Mutating an antibody Fv against a Nitrospira DUF6883 domain

The antibody covered a mixed surface on this DUF6883 domain-containing protein from Nitrospira: a largely hydrophobic strand face, the loops beside it, and a helical edge rich in basic side chains. All structures and binding effects here were predicted by computer, and none was measured.

Target sequence: MKLSAETVISEDKLVRYLLVPQLRGDKSSFLRRSGYELSNAAHLLRDMRDQILPLDAIPLERNQFGQYYEIRGALKGPNGTILSVRTIWMTEHLSGTTKFITLIPDNGR

Starting Fv: VH: EVQLQESGPGLVKPGGSLSLSCAASGFTFSSHGMSWVRQTPERGLEWVAYINAKGSTKYAPSTVKGRFTVSRDNAKNTLYLQMNSLTSEDTAVYYCAAFLYDDSPGYAYWGQGTLVTVSS VL: DIQMTQSPASLSASVGDRVTITCRASENIYDQLAWYQQKPGKSPKLLVYNAANLLEGVPSRFSGSGSGTDFSLTISSLQPEDFATYYCQHTLVAPWTFGSGTKLEIK

Here is the predicted structure of the unmutated complex.
């Protein structure tokens, strides 16, 4: 199934989380391989919305607050490098709003 | 410089009601998700209620069961909790807490806590 | 609901020791986990978010690790001010549940 085009992708998650270097579990070095960095966070937001969000979403677990989804896909960055990613999303039952939760490298295993 | 200050302590009889408030300063209150979190020695830390920057709310289903209402006034930088039909199980220290951003990734700012006592 | 199991419940250690405390989620929470420190009579303080991100101002002797269901907080060289109770919390989706805590005491 496909998630709503009105899905929320928080810029705070990009600039405070995905693109921030860390000692462990660092997502920023993975994303930098395709040219994403703090200075072009808006580009990452657009690319996630244009390249990942339209792909098929696979339902995961559900709880009283909402339904989770996984989208696996290829993310082509500003320098042309393509990253394989898993992205996690959630649709809230009461509001019907879908939002981005996290991005993980997809090593295919 | 960030401060969250809960209203003072409250003593209420079972079945009664109490309103808590939390005044915020030193950060952009209107851009953060806010929660009430309570603590007892026996049950530890327990999330009670949440309200996002736009006013959408969530409640702990096993704890509050329609008795509590969270609200915010972004113009006054204030978070509120209305508690009704209180029982002794609601006795706890109540904290006002702010997520680092709207609804994740953890509570970056905490108030000092306020004791709510429900006893006859 | 996702349940968080901390161990050990208490731990005695000396200044200078390396300590590790653990937290297990009942289901996959990816990297959506926070660690808090709380001293008696004080509110909790966030140390780590998203499993491994140190909050600005937290000493570098603290580090978090893990993903999926198994997580740990390590203090590489224990200082006198580190004696406190430590809590984990998943931050994936409501309800956001906490572990029962690990009390770290001076030996």
């Amino acid at each position: 199934m496909k998630l709503s085009a009105e899905t929320v992708i928080s810029e705070d998650k990009l600039v405070r989380y995905l693109l921030v270097p860390q000692l462990r579990g660092d997502k920023s070095s993975f994303l930098r391989r395709s040219g994403y960095e703090l200075s072009n966070a808006a580009h990452l937001l657009r690319d996630m919305r244009d390249q990942i969000l339209p792909l098929d979403a696979i339902p995961l677990e559900r709880n009283q607050f909402g339904q989770y989804y996984e989208i696996r896909g290829a993310l082509k960055g500003p320098n042309g490098t393509i990253l394989s990613v898993r992205t996690i999303w959630m649709t809230e039952h009461l509001s019907g709003t879908t939002k981005f939760i996290t991005l993980i490298p997809d090593n295919g295993r | 410089e960030v401060q969250l200050q809960e209203s003072g302590p409250g003593l209420v009889k079972p079945g009664g009601s109490l309103s808590l408030s939390c005044a915020a300063s030193g950060f952009t209150f209107s851009s953060h998700g806010m929660s009430w979190v309570r603590q007892t020695p026996e049950r530890g830390l327990e999330w009670v209620a949440y309200i996002n920057a736009k006013g959408s709310t969530k409640y702990a289903p096993s704890t509050v069961k329609g008795r509590f209402t969270v609200s915010r006034d972004n113009a006054k930088n204030t978070l509120y909790l209305q508690m009704n039909s209180l029982t002794s199980e609601d006795t706890a220290v109540y904290y006002c807490a702010a997520f680092l951003y709207d609804d994740s990734p953890g509570y970056a700012y905490w108030g000092q806590g306020t004791l709510v006592t429900v006893s006859s | 609901d996702i349940q968080m199991t901390q161990s050990p419940a208490s731990l005695s250690a000396s200044v200078g020791d390396r300590v590790t405390i653990t937290c297990r989620a009942s289901e996959n929470i990816y990297d959506q986990l926070a660690w808090y420190q709380q001293k008696p009579g004080k509110s909790p303080k966030l140390l780590v978010y998203n499993a491994a991100n140190l909050l600005e101002g937290v000493p570098s002797r603290f580090s978090g690790s893990g993903s999926g269901t198994d997580f740990s907080l390590t203090i590489s060289s224990l200082q006198p001010e580190d004696f406190a109770t430590y809590y984990c919390q998943h931050t994936l989706v409501a309800p956001w549940t906490f572990g029962s805590g690990t009390k770290l005491e001076i030996k």

H: and L: mark the binder's heavy and light chains, numbered sequentially along each chain, and residues without a prefix belong to the target. Each trial was compared with the parent, meaning the leading design at that point.

The first trial, L:D31F in CDR-L1, made binding far less likely by the model. L:Asp31 had formed a hydrogen bond with Tyr17 and a salt bridge with Lys27. Phenylalanine can supply neither, which probably explains why the variant could not be placed reliably.

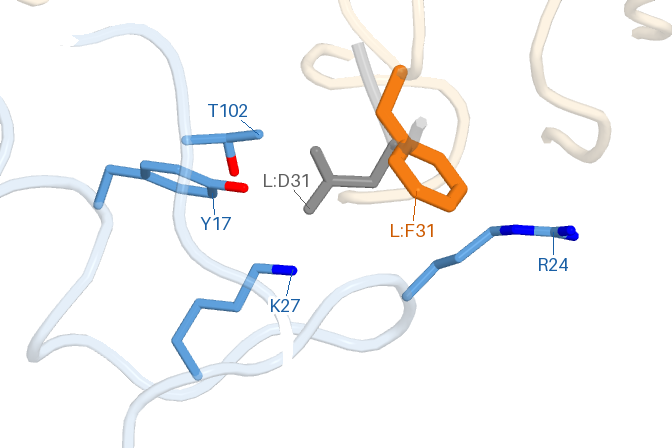
L:D31F near Tyr17, Arg24, Lys27 and Thr102, with the old side chain gray, the new one orange and target residues blue. These views use one predicted model apiece and draw its polar contacts as dashes; the text goes by what most predictions agree on, which may be fewer bonds.

With L:V93I in CDR-L3, the model rated binding more likely, and this became the parent. Isoleucine lay against Tyr68 and Met90 just as valine had, while L:Tyr30 gained contact with Thr102 and L:Ser65 with Arg24. The benefit may have come from a small resettling of the interface.

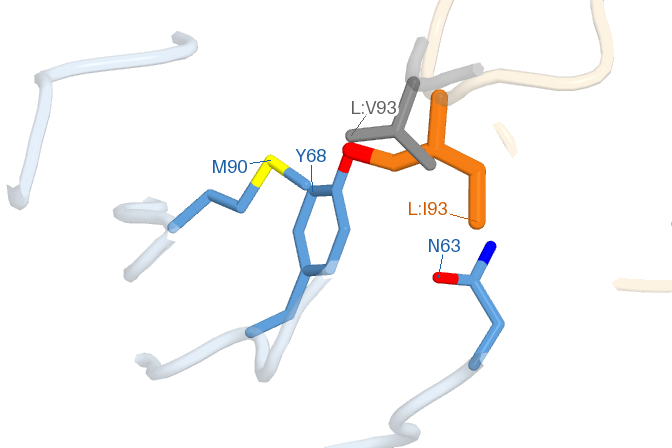
L:V93I with Asn63, Tyr68 and Met90.

H:L100Y in CDR-H3 raised the predicted likelihood of binding and was kept. Both leucine and tyrosine only grazed Arg16, and L:Asn53 lost a hydrogen bond to Gln22, so the contacts did not explain the gain.

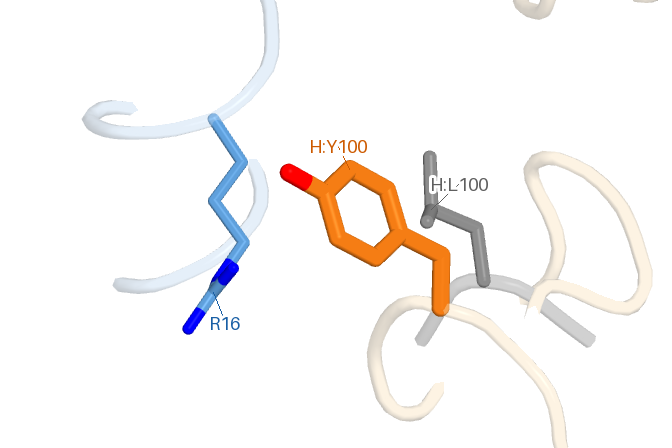
H:L100Y beside Arg16.

L:Q32Y in CDR-L1 was far less likely to bind, by the model. L:Gln32 had rested against Ile101, whereas the tyrosine variant had no dependable placement. A large, rigid ring may not have fitted there.

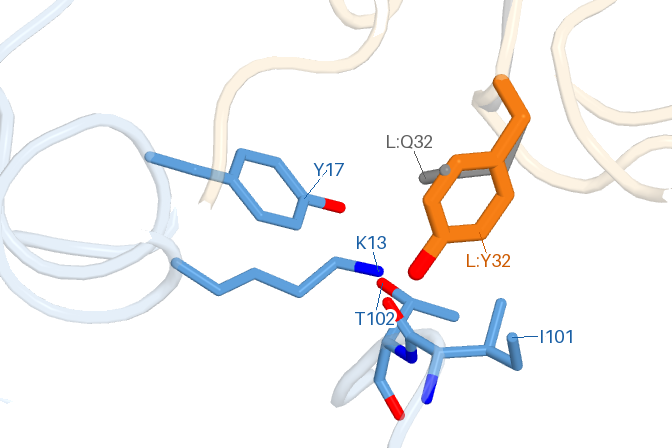
L:Q32Y laid onto the parent's pose, with Lys13, Tyr17, Ile101 and Thr102.

L:I93T left the modelled chance of binding about where it was, so isoleucine stayed. In this parent it touched Asn63, Phe65, Tyr68 and Met90, while the smaller, more polar threonine retained only Tyr68. The wider contacts were apparently dispensable.

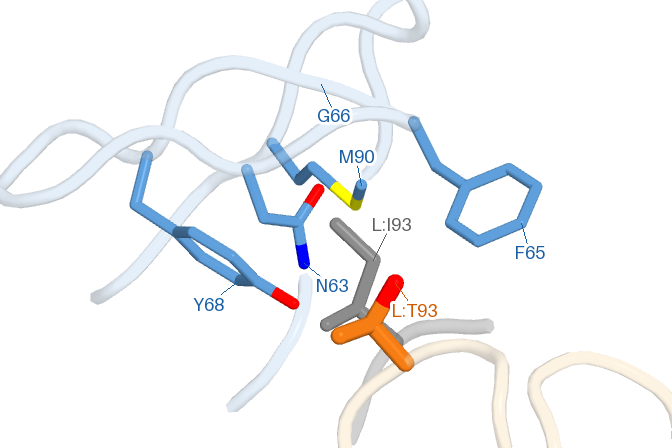
L:I93T with Asn63, Phe65, Gly66, Tyr68 and Met90.

Together, L:Y30R in CDR-L1 and L:P95L in CDR-L3 made predicted binding far less likely. L:Tyr30 had covered Ile88, Thr102 and Ile104, and L:Pro95 had leaned on Phe65, but the variant found no convincing position. Arginine would bring charge to a mostly nonpolar patch, and losing proline could reshape its loop. Either or both could have been responsible.

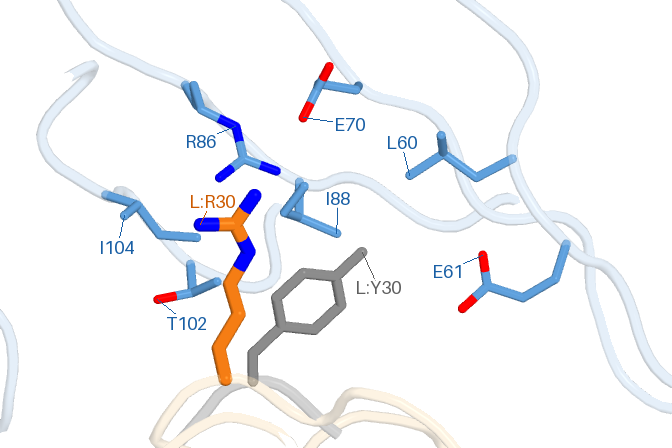
L:Y30R laid onto the parent's pose, with Leu60, Glu61, Glu70, Arg86, Ile88, Thr102 and Ile104.

H:Y100G also came out far less likely to bind in the model. The complex became uncertain, although the tyrosine had merely brushed Arg16. Since leucine and tyrosine both supported a complex, a substantial side chain here may help hold CDR-H3 in shape, where glycine would loosen it.

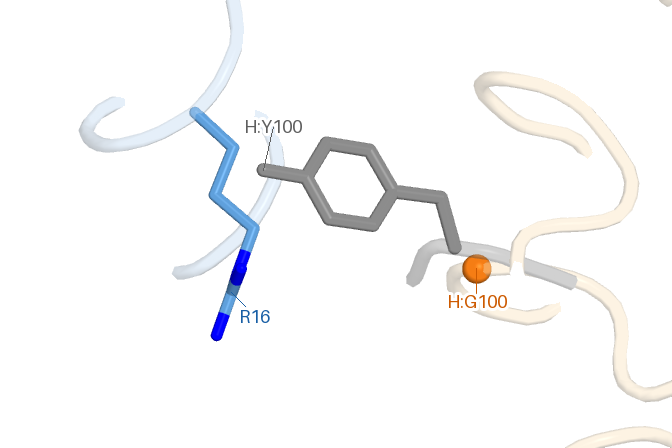
H:Y100G laid onto the parent's pose, beside Arg16.

By the model, L:N53L in CDR-L2 was more likely to bind, and it was carried forward. Asparagine had touched only Gln22, while leucine also reached Tyr17 and Val20. An aromatic ring and an aliphatic side chain are natural partners for leucine, so better nonpolar packing was a plausible cause. H:Asp103 also came to rest against Lys99.

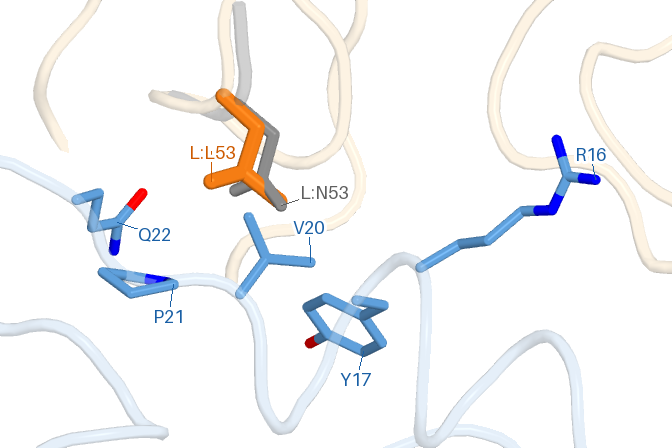
L:N53L with Arg16, Tyr17, Val20, Pro21 and Gln22.

H:K58V in CDR-H2 was about as likely to bind as the parent, by the model, and was set aside. Lysine had touched Phe65 and formed a salt bridge with Glu92, but it also sat near the positive Lys99. Valine kept Phe65 and gave up both attraction and repulsion, which may have cancelled out. Contacts also shifted around H:Tyr100, H:Asp103 and L:Ile93.

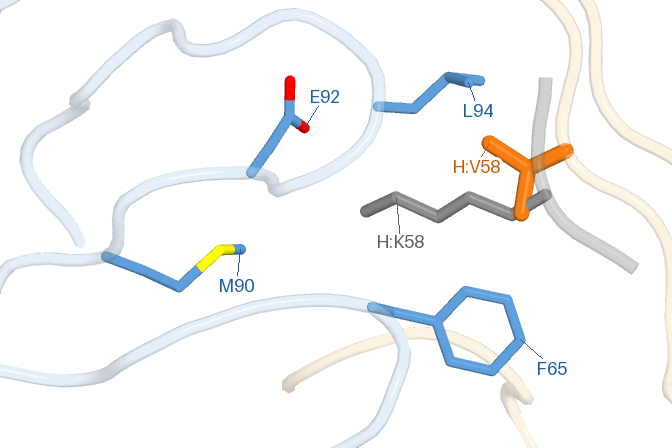
H:K58V with Phe65, Met90, Glu92 and Leu94.

Reversing that charge with H:K58D made no real difference to the predicted likelihood of binding either, and lysine remained. Aspartate had no lasting contact with the target, even at Phe65. Taken with valine, this suggested that the position contributed little overall.

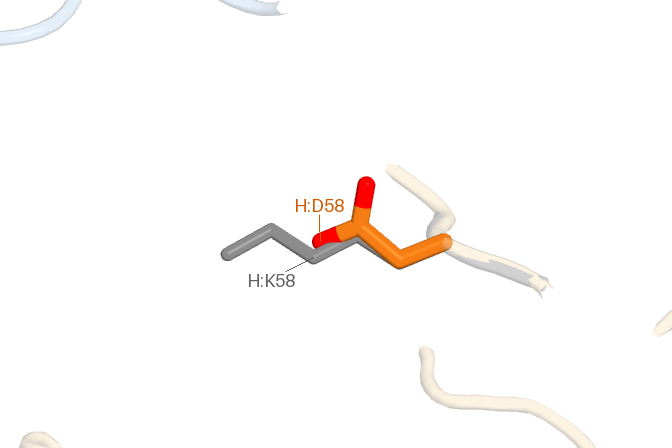
H:K58D, with the old binder laid onto the new pose and no target residue close enough to draw.

For L:A52H in CDR-L2, the modelled odds of binding were essentially unchanged, so alanine stayed. Alanine had skimmed Gln22, and histidine added only glancing contact with Arg24 and Gly25, while H:Asp103 lost its packing against Lys99. This rim position seemed to offer room but little to grip.

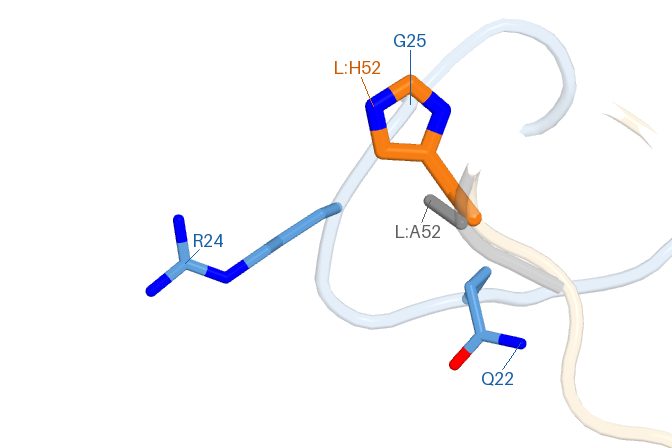
L:A52H with Gln22, Arg24 and Gly25.

L:L92Y in CDR-L3 left the Fv far less likely to bind, according to the model. L:Leu92 had nestled against Tyr68 and hydrogen-bonded to it through the backbone. The variant took a different pose, with the new tyrosine against Leu23, perhaps because the ring could not be accommodated beside Tyr68.

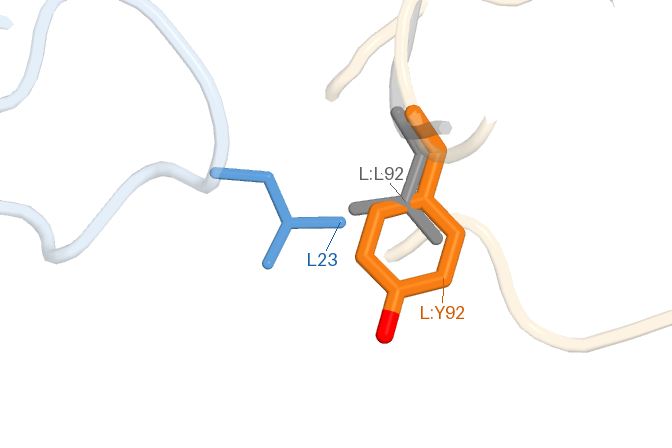
L:L92Y beside Leu23, with the old binder laid onto the new pose.

The reversion L:I93V neither raised nor lowered the predicted chance of binding appreciably, and isoleucine was retained. Here isoleucine touched Asn63 and Tyr68, whereas valine touched Tyr68 and Met90, and H:Tyr100 gained contact with Arg16. Isoleucine's earlier advantage therefore seemed to depend on the surrounding design.

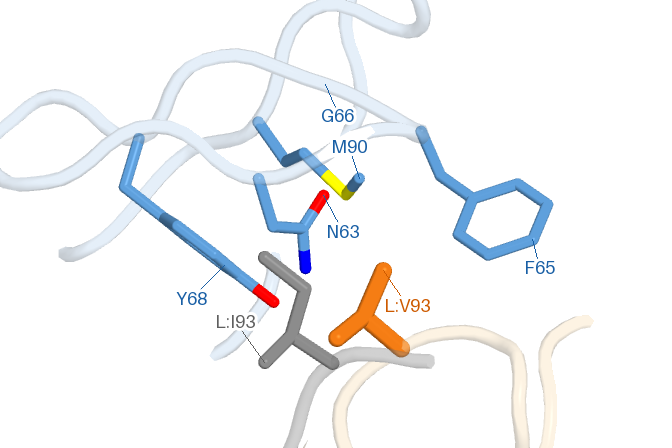
L:I93V with Asn63, Phe65, Gly66, Tyr68 and Met90.

L:Q32L was about level with the parent in modelled likelihood of binding and was not kept. L:Gln32 by now formed a hydrogen bond with Tyr17, while leucine made only faint contact with Tyr17 and Ile101. H:Asp103 also moved near the like-charged Glu92 and stopped packing against Lys99. With leucine tolerated and tyrosine not, size or shape probably mattered more than the hydrogen bond.

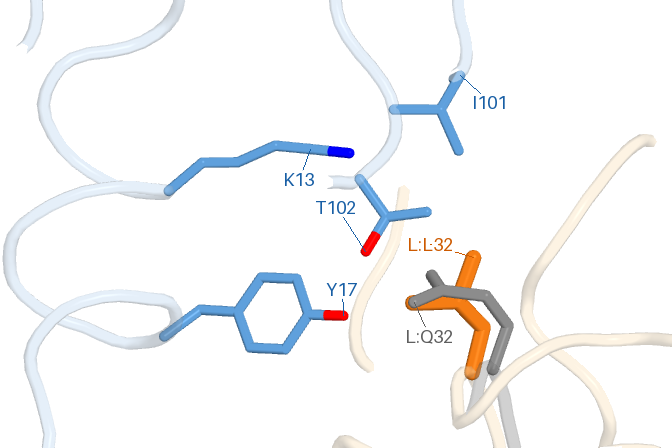
L:Q32L with Lys13, Tyr17, Ile101 and Thr102.

Pairing L:L92M with L:A94G in CDR-L3 made binding more likely by the model, and both were kept. Methionine still lay against Tyr68, but the backbone hydrogen bond to that residue now came from L:Ile93, which lost contact with Asn63. Glycine preserved alanine's backbone hydrogen bond to Asn63 and gave up its contact with Phe65. H:Lys58 also no longer sat close to Lys99. The more flexible pair may have let the loop settle better, though neither mutation was tested alone.

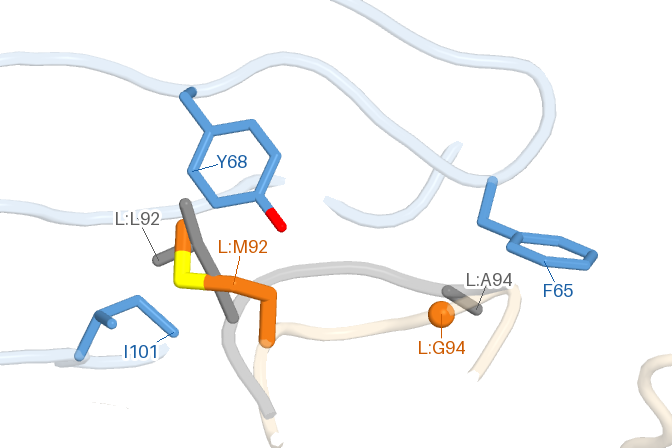
L:L92M and L:A94G with Phe65, Tyr68 and Ile101.

H:A53I in CDR-H2 left binding about equally likely in the model and was dropped. Neither alanine nor isoleucine engaged the target consistently, so the added hydrophobic surface presumably had nothing to meet.

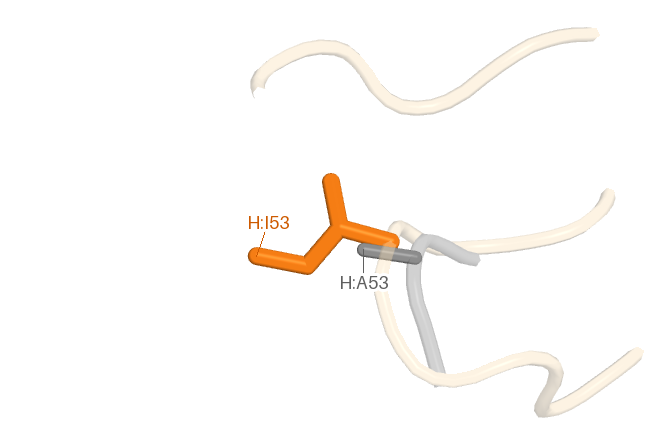
H:A53I, with no target residue close enough to draw.

The best design overall carried H:L100Y, L:N53L, L:L92M, L:V93I and L:A94G. By the model it was far more likely to bind than the starting Fv, and its interface was predicted with confidence.

Final Fv: VH: EVQLQESGPGLVKPGGSLSLSCAASGFTFSSHGMSWVRQTPERGLEWVAYINAKGSTKYAPSTVKGRFTVSRDNAKNTLYLQMNSLTSEDTAVYYCAAFYYDDSPGYAYWGQGTLVTVSS VL: DIQMTQSPASLSASVGDRVTITCRASENIYDQLAWYQQKPGKSPKLLVYNAALLLEGVPSRFSGSGSGTDFSLTISSLQPEDFATYYCQHTMIGPWTFGSGTKLEIK

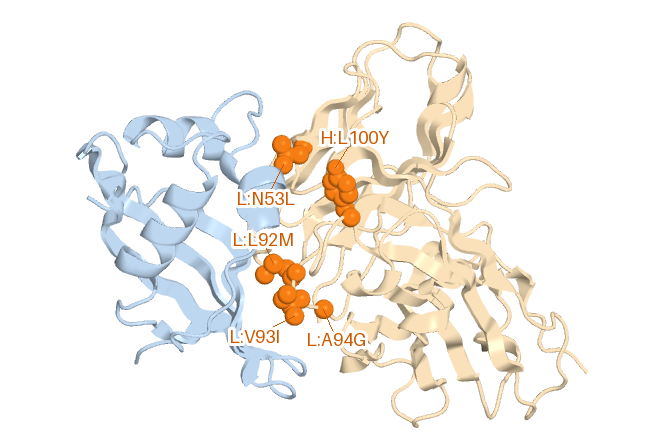
The final complex, with the target pale blue, the binder pale orange and side chains that differ from the start as orange spheres.

On the helical side of this target, the predictions favored an acidic residue at L:31 to meet Tyr17 and Lys27, and leucine at L:53 against Tyr17, Val20 and Gln22. H:100 wanted a sizeable side chain, with tyrosine the best of those tried. Across the strands, they favored CDR-L3 lying along Tyr68 and Met90, with backbone hydrogen bonds to Tyr68 and Asn63. Methionine at L:92 combined with glycine at L:94 suited this arrangement, while L:93 accepted isoleucine, valine or threonine.

The modelled interface also retained L:Tyr30 over Ile88, Thr102 and Ile104, and L:Pro95 and H:Trp47 against Phe65. H:Tyr101 lay against Asp12 and Arg16, and H:Asp103 paired with Lys99, although none of these was mutated on its own. The substitutions tried at H:53, H:58 and L:52 offered little. The predictions argued against phenylalanine at L:31, tyrosine at L:32 or L:92, glycine at H:100, and combining arginine at L:30 with leucine at L:95.